Side-chain substitutions in a minibinder directed at shikimate dehydrogenase

A tyrosine projecting from a helix, with polar and hydrophobic neighbours around it, marks the site examined here on shikimate dehydrogenase from a Saprospiraceae bacterium. The binder is a helical protein of 69 residues. Every structure and binding outcome described here is computed, and none is measured.

Target sequence: MPHYGLLGNSLQHSFSKSYFENKWKLEGLIENKYSLFELNTSSDLRSFLARNRQLAGLNVTVPYKSVVIPFLDQLTHDAQTIGAVNCIKHHEGSWIGHNTDSSAFLSSLGHFLPQGFAAKALVCGTGGASKAVQHALKCLKIDFQLVSSTGNGIYYAELEQKWDPGWKLIINTTPLGMYPYLDSKPEIPYQKLDSSFLLYDLVYNPEKSLFLRLGANQGARVKNGLEMLHLQADLSWQFWNQ

Starting binder sequence: SSLMDYMNESDRGDFSILIYYYKQYLKKAKEAKSEEEKKKAEKLKEKTIGMLKELIEKVRKRKAEIEAQ

Computed backbone of the complex, before any changes:
Amino acid sequence: MPHYGLLGNSLQHSFSKSYFENKWKLEGLIENKYSLFELNTSSDLRSFLARNRQLAGLNVTVPYKSVVIPFLDQLTHDAQTIGAVNCIKHHEGSWIGHNTDSSAFLSSLGHFLPQGFAAKALVCGTGGASKAVQHALKCLKIDFQLVSSTGNGIYYAELEQKWDPGWKLIINTTPLGMYPYLDSKPEIPYQKLDSSFLLYDLVYNPEKSLFLRLGANQGARVKNGLEMLHLQADLSWQFWNQ
Amino acid sequence: SSLMDYMNESDRGDFSILIYYYKQYLKKAKEAKSEEEKKKAEKLKEKTIGMLKELIEKVRKRKAEIEAQ
Repeated sequence: MPHYGLLGNSLQHSFSKSYFENKWKLEGLIENKYSLFELNTSSDLRSFLARNRQLAGLNVTVPYKSVVIPFLDQLTHDAQTIGAVNCIKHHEGSWIGHNTDSSAFLSSLGHFLPQGFAAKALVCGTGGASKAVQHALKCLKIDFQLVSSTGNGIYYAELEQKWDPGWKLIINTTPLGMYPYLDSKPEIPYQKLDSSFLLYDLVYNPEKSLFLRLGANQGARVKNGLEMLHLQADLSWQFWNQ
Repeated sequence: SSLMDYMNESDRGDFSILIYYYKQYLKKAKEAKSEEEKKKAEKLKEKTIGMLKELIEKVRKRKAEIEAQ
């Protein structure tokens, strides 16, 4: 009987668990199971994977998306290129890592972008979600600039002086604005935005983050991460079942 | 007060997911190329509606219990 799960450090909610359980109720796959696996330390990853070979598949969330990679037997090309894994399949004794975040974002972005989009992007954040977004932007041949609080890319404080009005697509990959920290946002110069800008927030709860609200107040078009969230789960299912 | 005010985090998650599936099956039914595909999509759409109704009824019962003290 197929058993799947989510691997992470702190799993206070279970979107993936709810997603698959509702799917399986609808499709009559009542023997399928989705469990939450909290690991407190990355040193437990090797023993976890060794003890749980009965699992058909796993999703992986923070903080383990990159650190799990040395313990896997194979990576798909995309996972290898991205350097982060959110999806693992057990196949004939092997653990195979994959990334469905990048292709989910690519598909969701395709629904959002106007036909003939030919501008550049500004990407807020440099973590695992950012890596998936960067990969998708490279596939679309959309040039981008990273901005972060750590200086990988440019600093937020530099944006006023270094502003490029060609950054028509602005993407938040950080948890800023995510419930319960509703008053936080990427510190971009919102007053420079207008109706020619598109803002995409990977945050989906709340549906309209402070980042998106401030952009919309300036006339920008906005999108949250809810579609991407559903798509990555659909793509995980496809990966587990070939 | 709105029924949404009586949904907990799990209810809100389930509601969002079921609305997503409803839309997917509605689209599949409209775009179906065979009667078999259309019937399958319609059946899943109806099951999704049924699950949404169960969720809404659960939340309505909670609201009634809270308002009755």

Each variant is made from, and compared with, the best design so far, called the parent. Substitutions always refer to the binder.

Predicted affinity following Lys47Tyr turns out lower. The substitution replaces a flexible, positively charged side chain on the second helix with a bulky aromatic one. Neither design can be placed reliably on the target, so no contact explains the loss, and Lys47 stays.

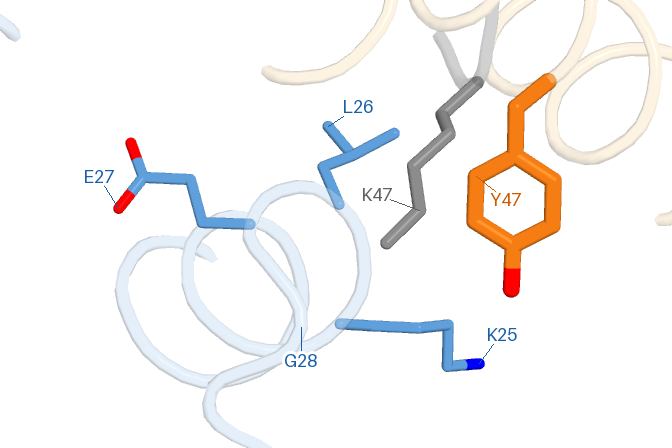
Lys47Tyr with target Lys25, Leu26 and Glu27, showing the old side chain in gray, the new one in orange and target residues in blue. Throughout, dashed lines are the polar contacts of just the one model drawn; the text follows the consensus of the predictions, so the two can differ.

For Leu18Gln, Tyr20Leu and Leu44Lys together, the prediction is weaker binding than the parent's. A leucine on each helix becomes polar, and the first helix loses an aromatic ring. The binding mode is uncertain before and after, and no single substitution can be blamed. All three are discarded.

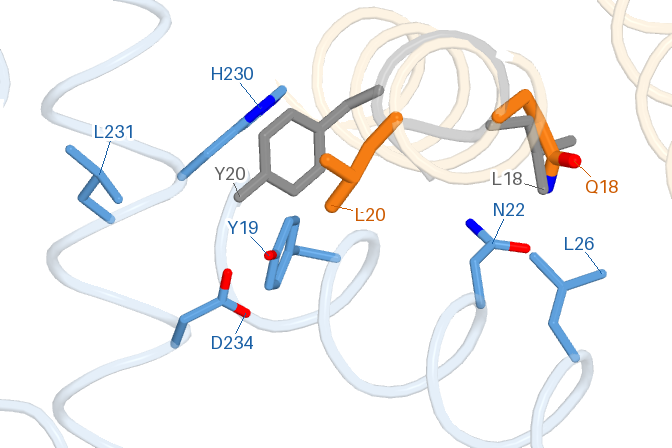
Tyr20Leu and Leu18Gln with target Tyr19, Asn22, Leu26, His230 and Asp234.

The computed effect of Glu9Asp on binding is about neutral. This first-helix side chain keeps its negative charge and shortens by a methylene group. Neither form yields a dependable complex, and the parent is retained.

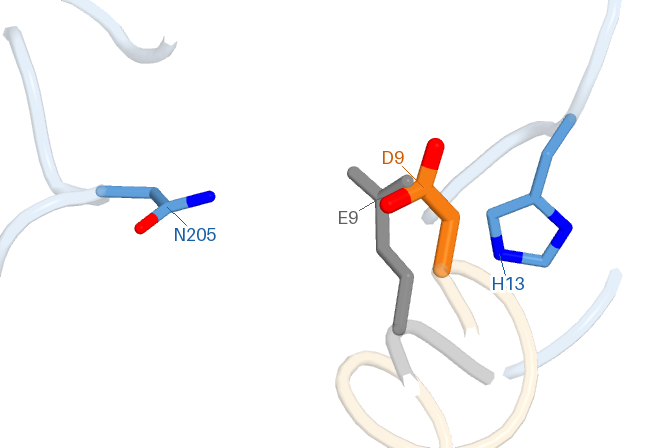
Glu9Asp with target His13 and Asn205.

Carrying Lys47Ile, the modelled complex appears less stable than the parent's. Placement remains too uncertain to assign contacts. Since both tyrosine and isoleucine fare worse here, the charge or flexibility of lysine may be useful, and it is kept.

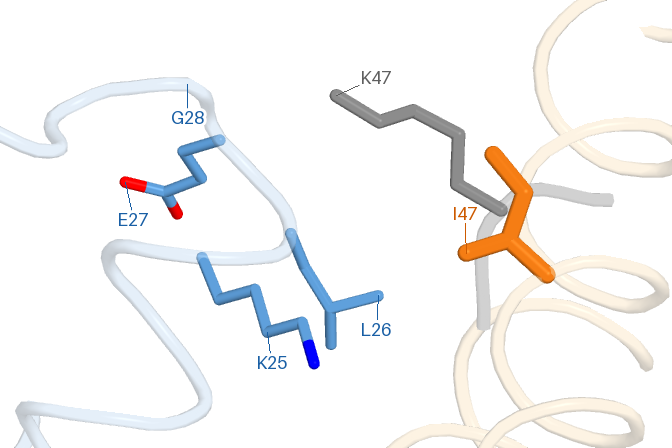
Lys47Ile with target Lys25, Leu26 and Glu27.

Expected affinity falls following Leu18His. A polar ring replaces an aliphatic side chain on the first helix, with no trustworthy contacts for either. Both variants that make position 18 more polar lose ground, suggesting a hydrophobic preference, although only this one isolates the position. Leu18 stays.

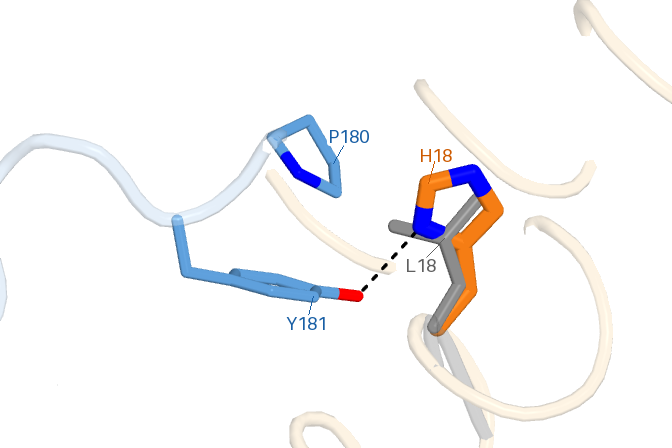
Leu18His with target Pro180 and Tyr181, the old binder superimposed on the new pose.

For Met7Phe, predicted binding is essentially unchanged. The methionine lies in a loop of the unreliably placed parent, and the phenylalanine finds no consistent partner on the target. The ring probably sits too far from the interface to matter and is not adopted.

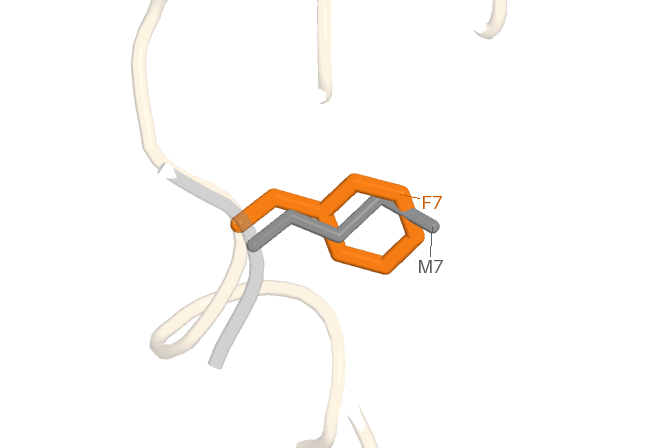
Met7Phe, with no target residue near enough to be drawn.

The combined effect of Tyr21Gln, Tyr25Pro and Met51Gln on predicted binding is negative. The first helix loses two aromatic rings and the second a hydrophobic side chain, while the binder's orientation stays unresolved. Lost nonpolar surface or helix distortion by proline could be responsible, but the causes cannot be separated. The parent stands.

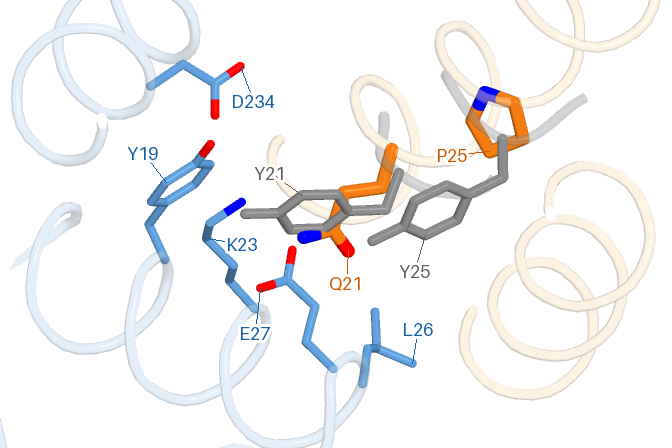
Tyr21Gln and Tyr25Pro with target Tyr19, Lys23, Leu26 and Glu27.

With Tyr21Ser, the modelled complex appears about as stable as the parent's. The tyrosine has no assignable contacts, and the serine only grazes target Leu26. Removing the ring costs little here, though a poorly placed parent may reveal little about a side chain's value. Tyr21 is retained.

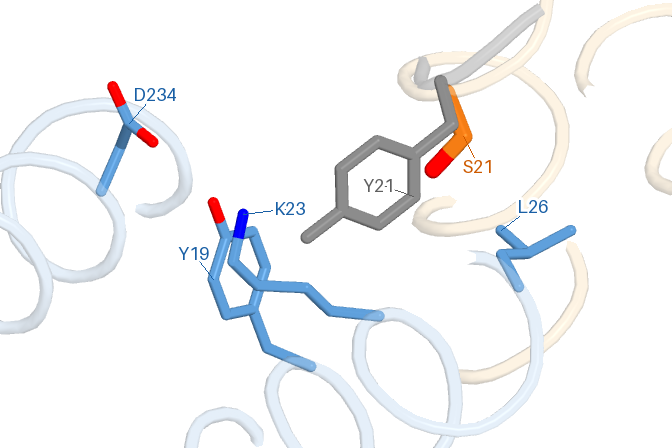
Tyr21Ser with target Tyr19, Lys23, Leu26 and Asp234.

Predicted affinity following Ile17Asn turns out higher. Whereas the isoleucine design has no settled position, Asn17 on the first helix hydrogen bonds to the backbone of target Phe15 and to target Ser18 and His230. It also rests against target Ser18 and Tyr19. An amide can both donate and accept hydrogen bonds, which isoleucine's side chain cannot, and these directional interactions plausibly fix the helix on the site. This variant becomes the parent.

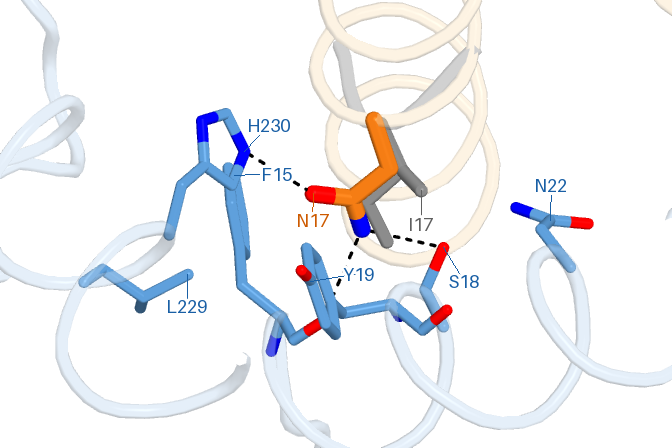
Ile17Asn with target Phe15, Ser18, Tyr19 and His230.

For Leu44His, the prediction is weakened binding. Leu44 on the second helix makes only glancing contact with target Leu26, yet with histidine the binder loses its defined placement. So marginal a contact hardly explains the result, and the leucine may also support the binder's own fold. It is kept.

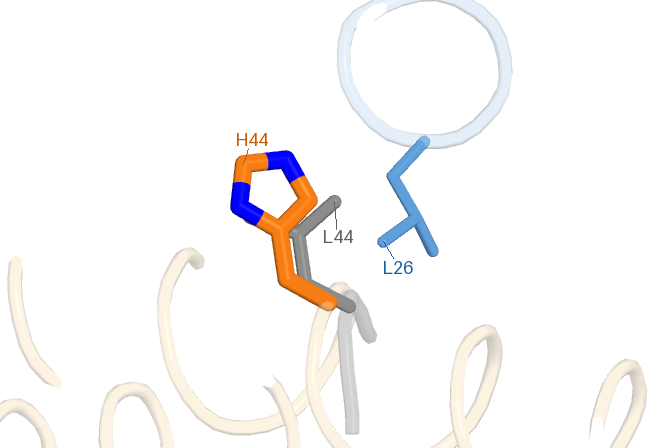
Leu44His with target Leu26.

The effect of Gly13Tyr on predicted binding is strongly positive. Gly13, on the first helix, offers only a backbone hydrogen bond to target Ser18, whereas the tyrosine lies against target His13, Ser14 and Phe15. Binder Asn17 also gains packing against target Phe15, while binder Glu9 and Ser16 lose theirs against target Tyr179 and Phe15, respectively. The ring probably covers surface that glycine leaves open, outweighing those losses, and replacing glycine may also steady the helix. Tyr13 is carried forward.

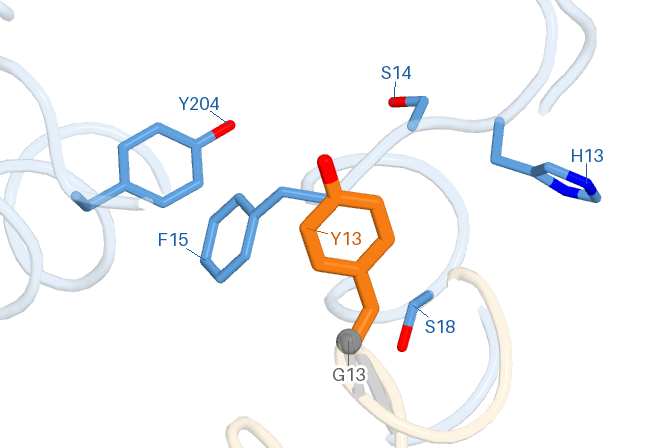
Gly13Tyr with target His13, Ser14, Phe15, Ser18 and Tyr204.

Carrying Phe15Leu, Ser16Ala and Thr48Ala, the modelled complex appears more stable than the parent's. On the binder's first helix, position 15 has no persistent target contact in either form, and position 16 goes from brushing target Leu226 and His230 to brushing target Phe15 and His230. Position 48, on the second helix, remains at the fringe of target Leu26. These contacts do not explain the gain. Alanine's high helix propensity may contribute, but no substitution can be credited alone, and all three pass into the parent.

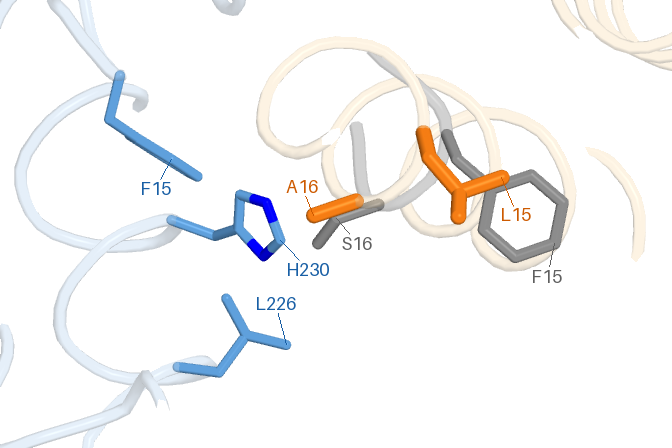
Ser16Ala and Phe15Leu with target Phe15, Leu226 and His230.

Computed affinity rises following Tyr21Phe. Removing the hydroxyl gives up a hydrogen bond to the backbone of target Tyr19, but the ring stays seated against target Tyr19, Asn22, Lys23 and Leu26. Binder Tyr25 and Ala48 now also pack against target Leu26. A nonpolar ring may settle more readily here and draw its neighbours closer. The neutral serine result, obtained before the binder had a defined position, also suggests that tyrosine itself is dispensable. Phe21 is adopted.

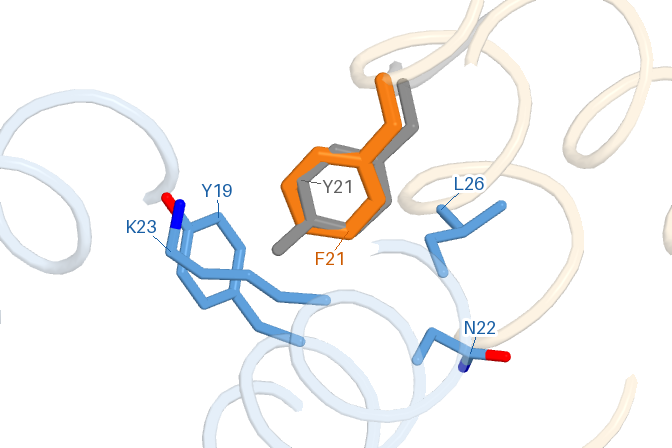
Tyr21Phe with target Tyr19, Asn22, Lys23 and Leu26.

For Glu9Gln, predicted binding is about level with the parent's. Glutamine preserves the glutamate's packing against target His13, reaches target Tyr179 and hydrogen bonds to target Asn205. The added contacts bring no clear benefit, perhaps because they mainly replace interactions with water. As with aspartate, the position appears tolerant, and Glu9 stays.

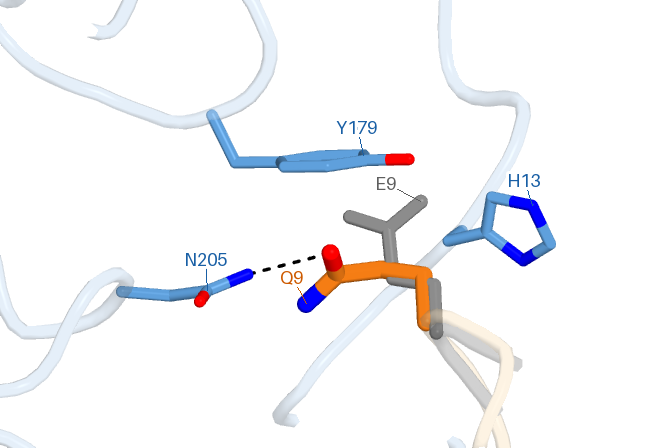
Glu9Gln with target His13, Tyr179 and Asn205.

The computed effect of Asn17Pro on binding is negative. Proline keeps only the packing against target Tyr19, losing the hydrogen bonds to target Phe15, Ser18 and His230. Binder Tyr13 also loses its packing against target Tyr204, and the backbone of binder Asp14 no longer bonds to target Ser18. A new hydrogen bond from binder Lys47 to the backbone of target Leu26 does not compensate. Like isoleucine, proline lacks the polar group this spot seems to need, and it may also bend the helix. Asn17 is retained.

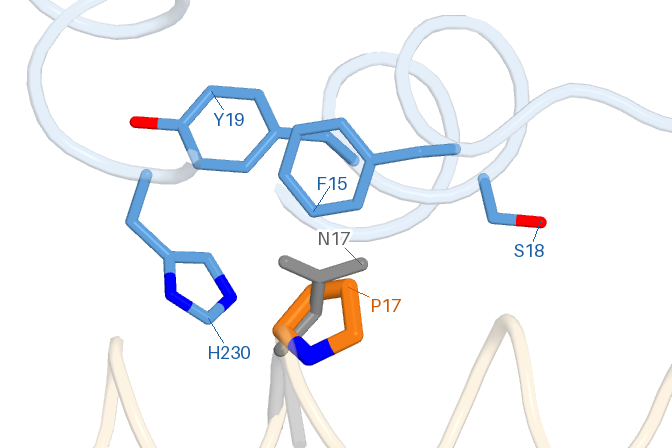
Asn17Pro with target Phe15, Ser18, Tyr19 and His230.

The best design overall combines Gly13Tyr, Phe15Leu, Ser16Ala, Ile17Asn, Tyr21Phe and Thr48Ala. It is predicted to bind far better than the starting design, and its interface is modelled with confidence.

Final binder sequence: SSLMDYMNESDRYDLANLIYFYKQYLKKAKEAKSEEEKKKAEKLKEKAIGMLKELIEKVRKRKAEIEAQ

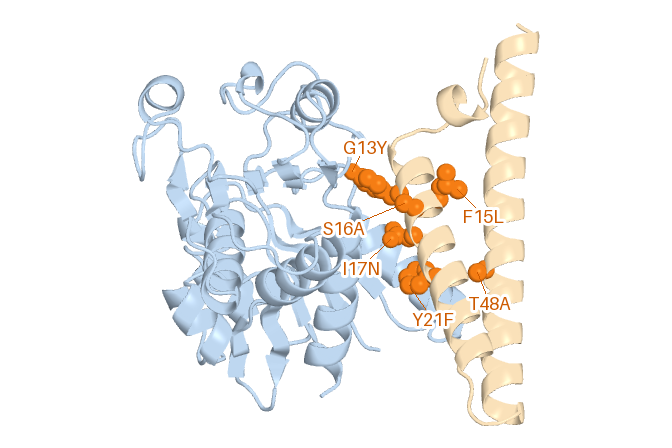
The final complex, with the target in pale blue, the binder in pale orange and side chains that differ from the start as orange spheres.

The predictions favor a first helix that presents a compact polar side chain between two aromatic rings. Binder Asn17 supplies hydrogen bonds to target Ser18, His230 and the Phe15 backbone. On one side, binder Tyr13 covers target His13, Ser14, Phe15 and Tyr204. On the other, binder Phe21 meets target Tyr19, Asn22, Lys23 and Leu26, where a ring without a hydroxyl is preferred.

Around this core, the model has binder Asp14 hydrogen bonding to target Ser18 and Asn22, binder Tyr20 to target Asp234, and binder Tyr25 to target Glu27, while binder Leu18 rests against target Asn22. Binder Tyr25, Lys47, Ala48 and Met51 gather around target Leu26, with the lysine also bonding to the backbone of target Lys25. Of these supporting positions, only 18 and 47 are tested singly. The predictions disfavor glycine at binder position 13, isoleucine or proline at 17, histidine in place of Leu18 or Leu44, and tyrosine or isoleucine in place of Lys47, and they show little preference among the residues tried at 7 and 9.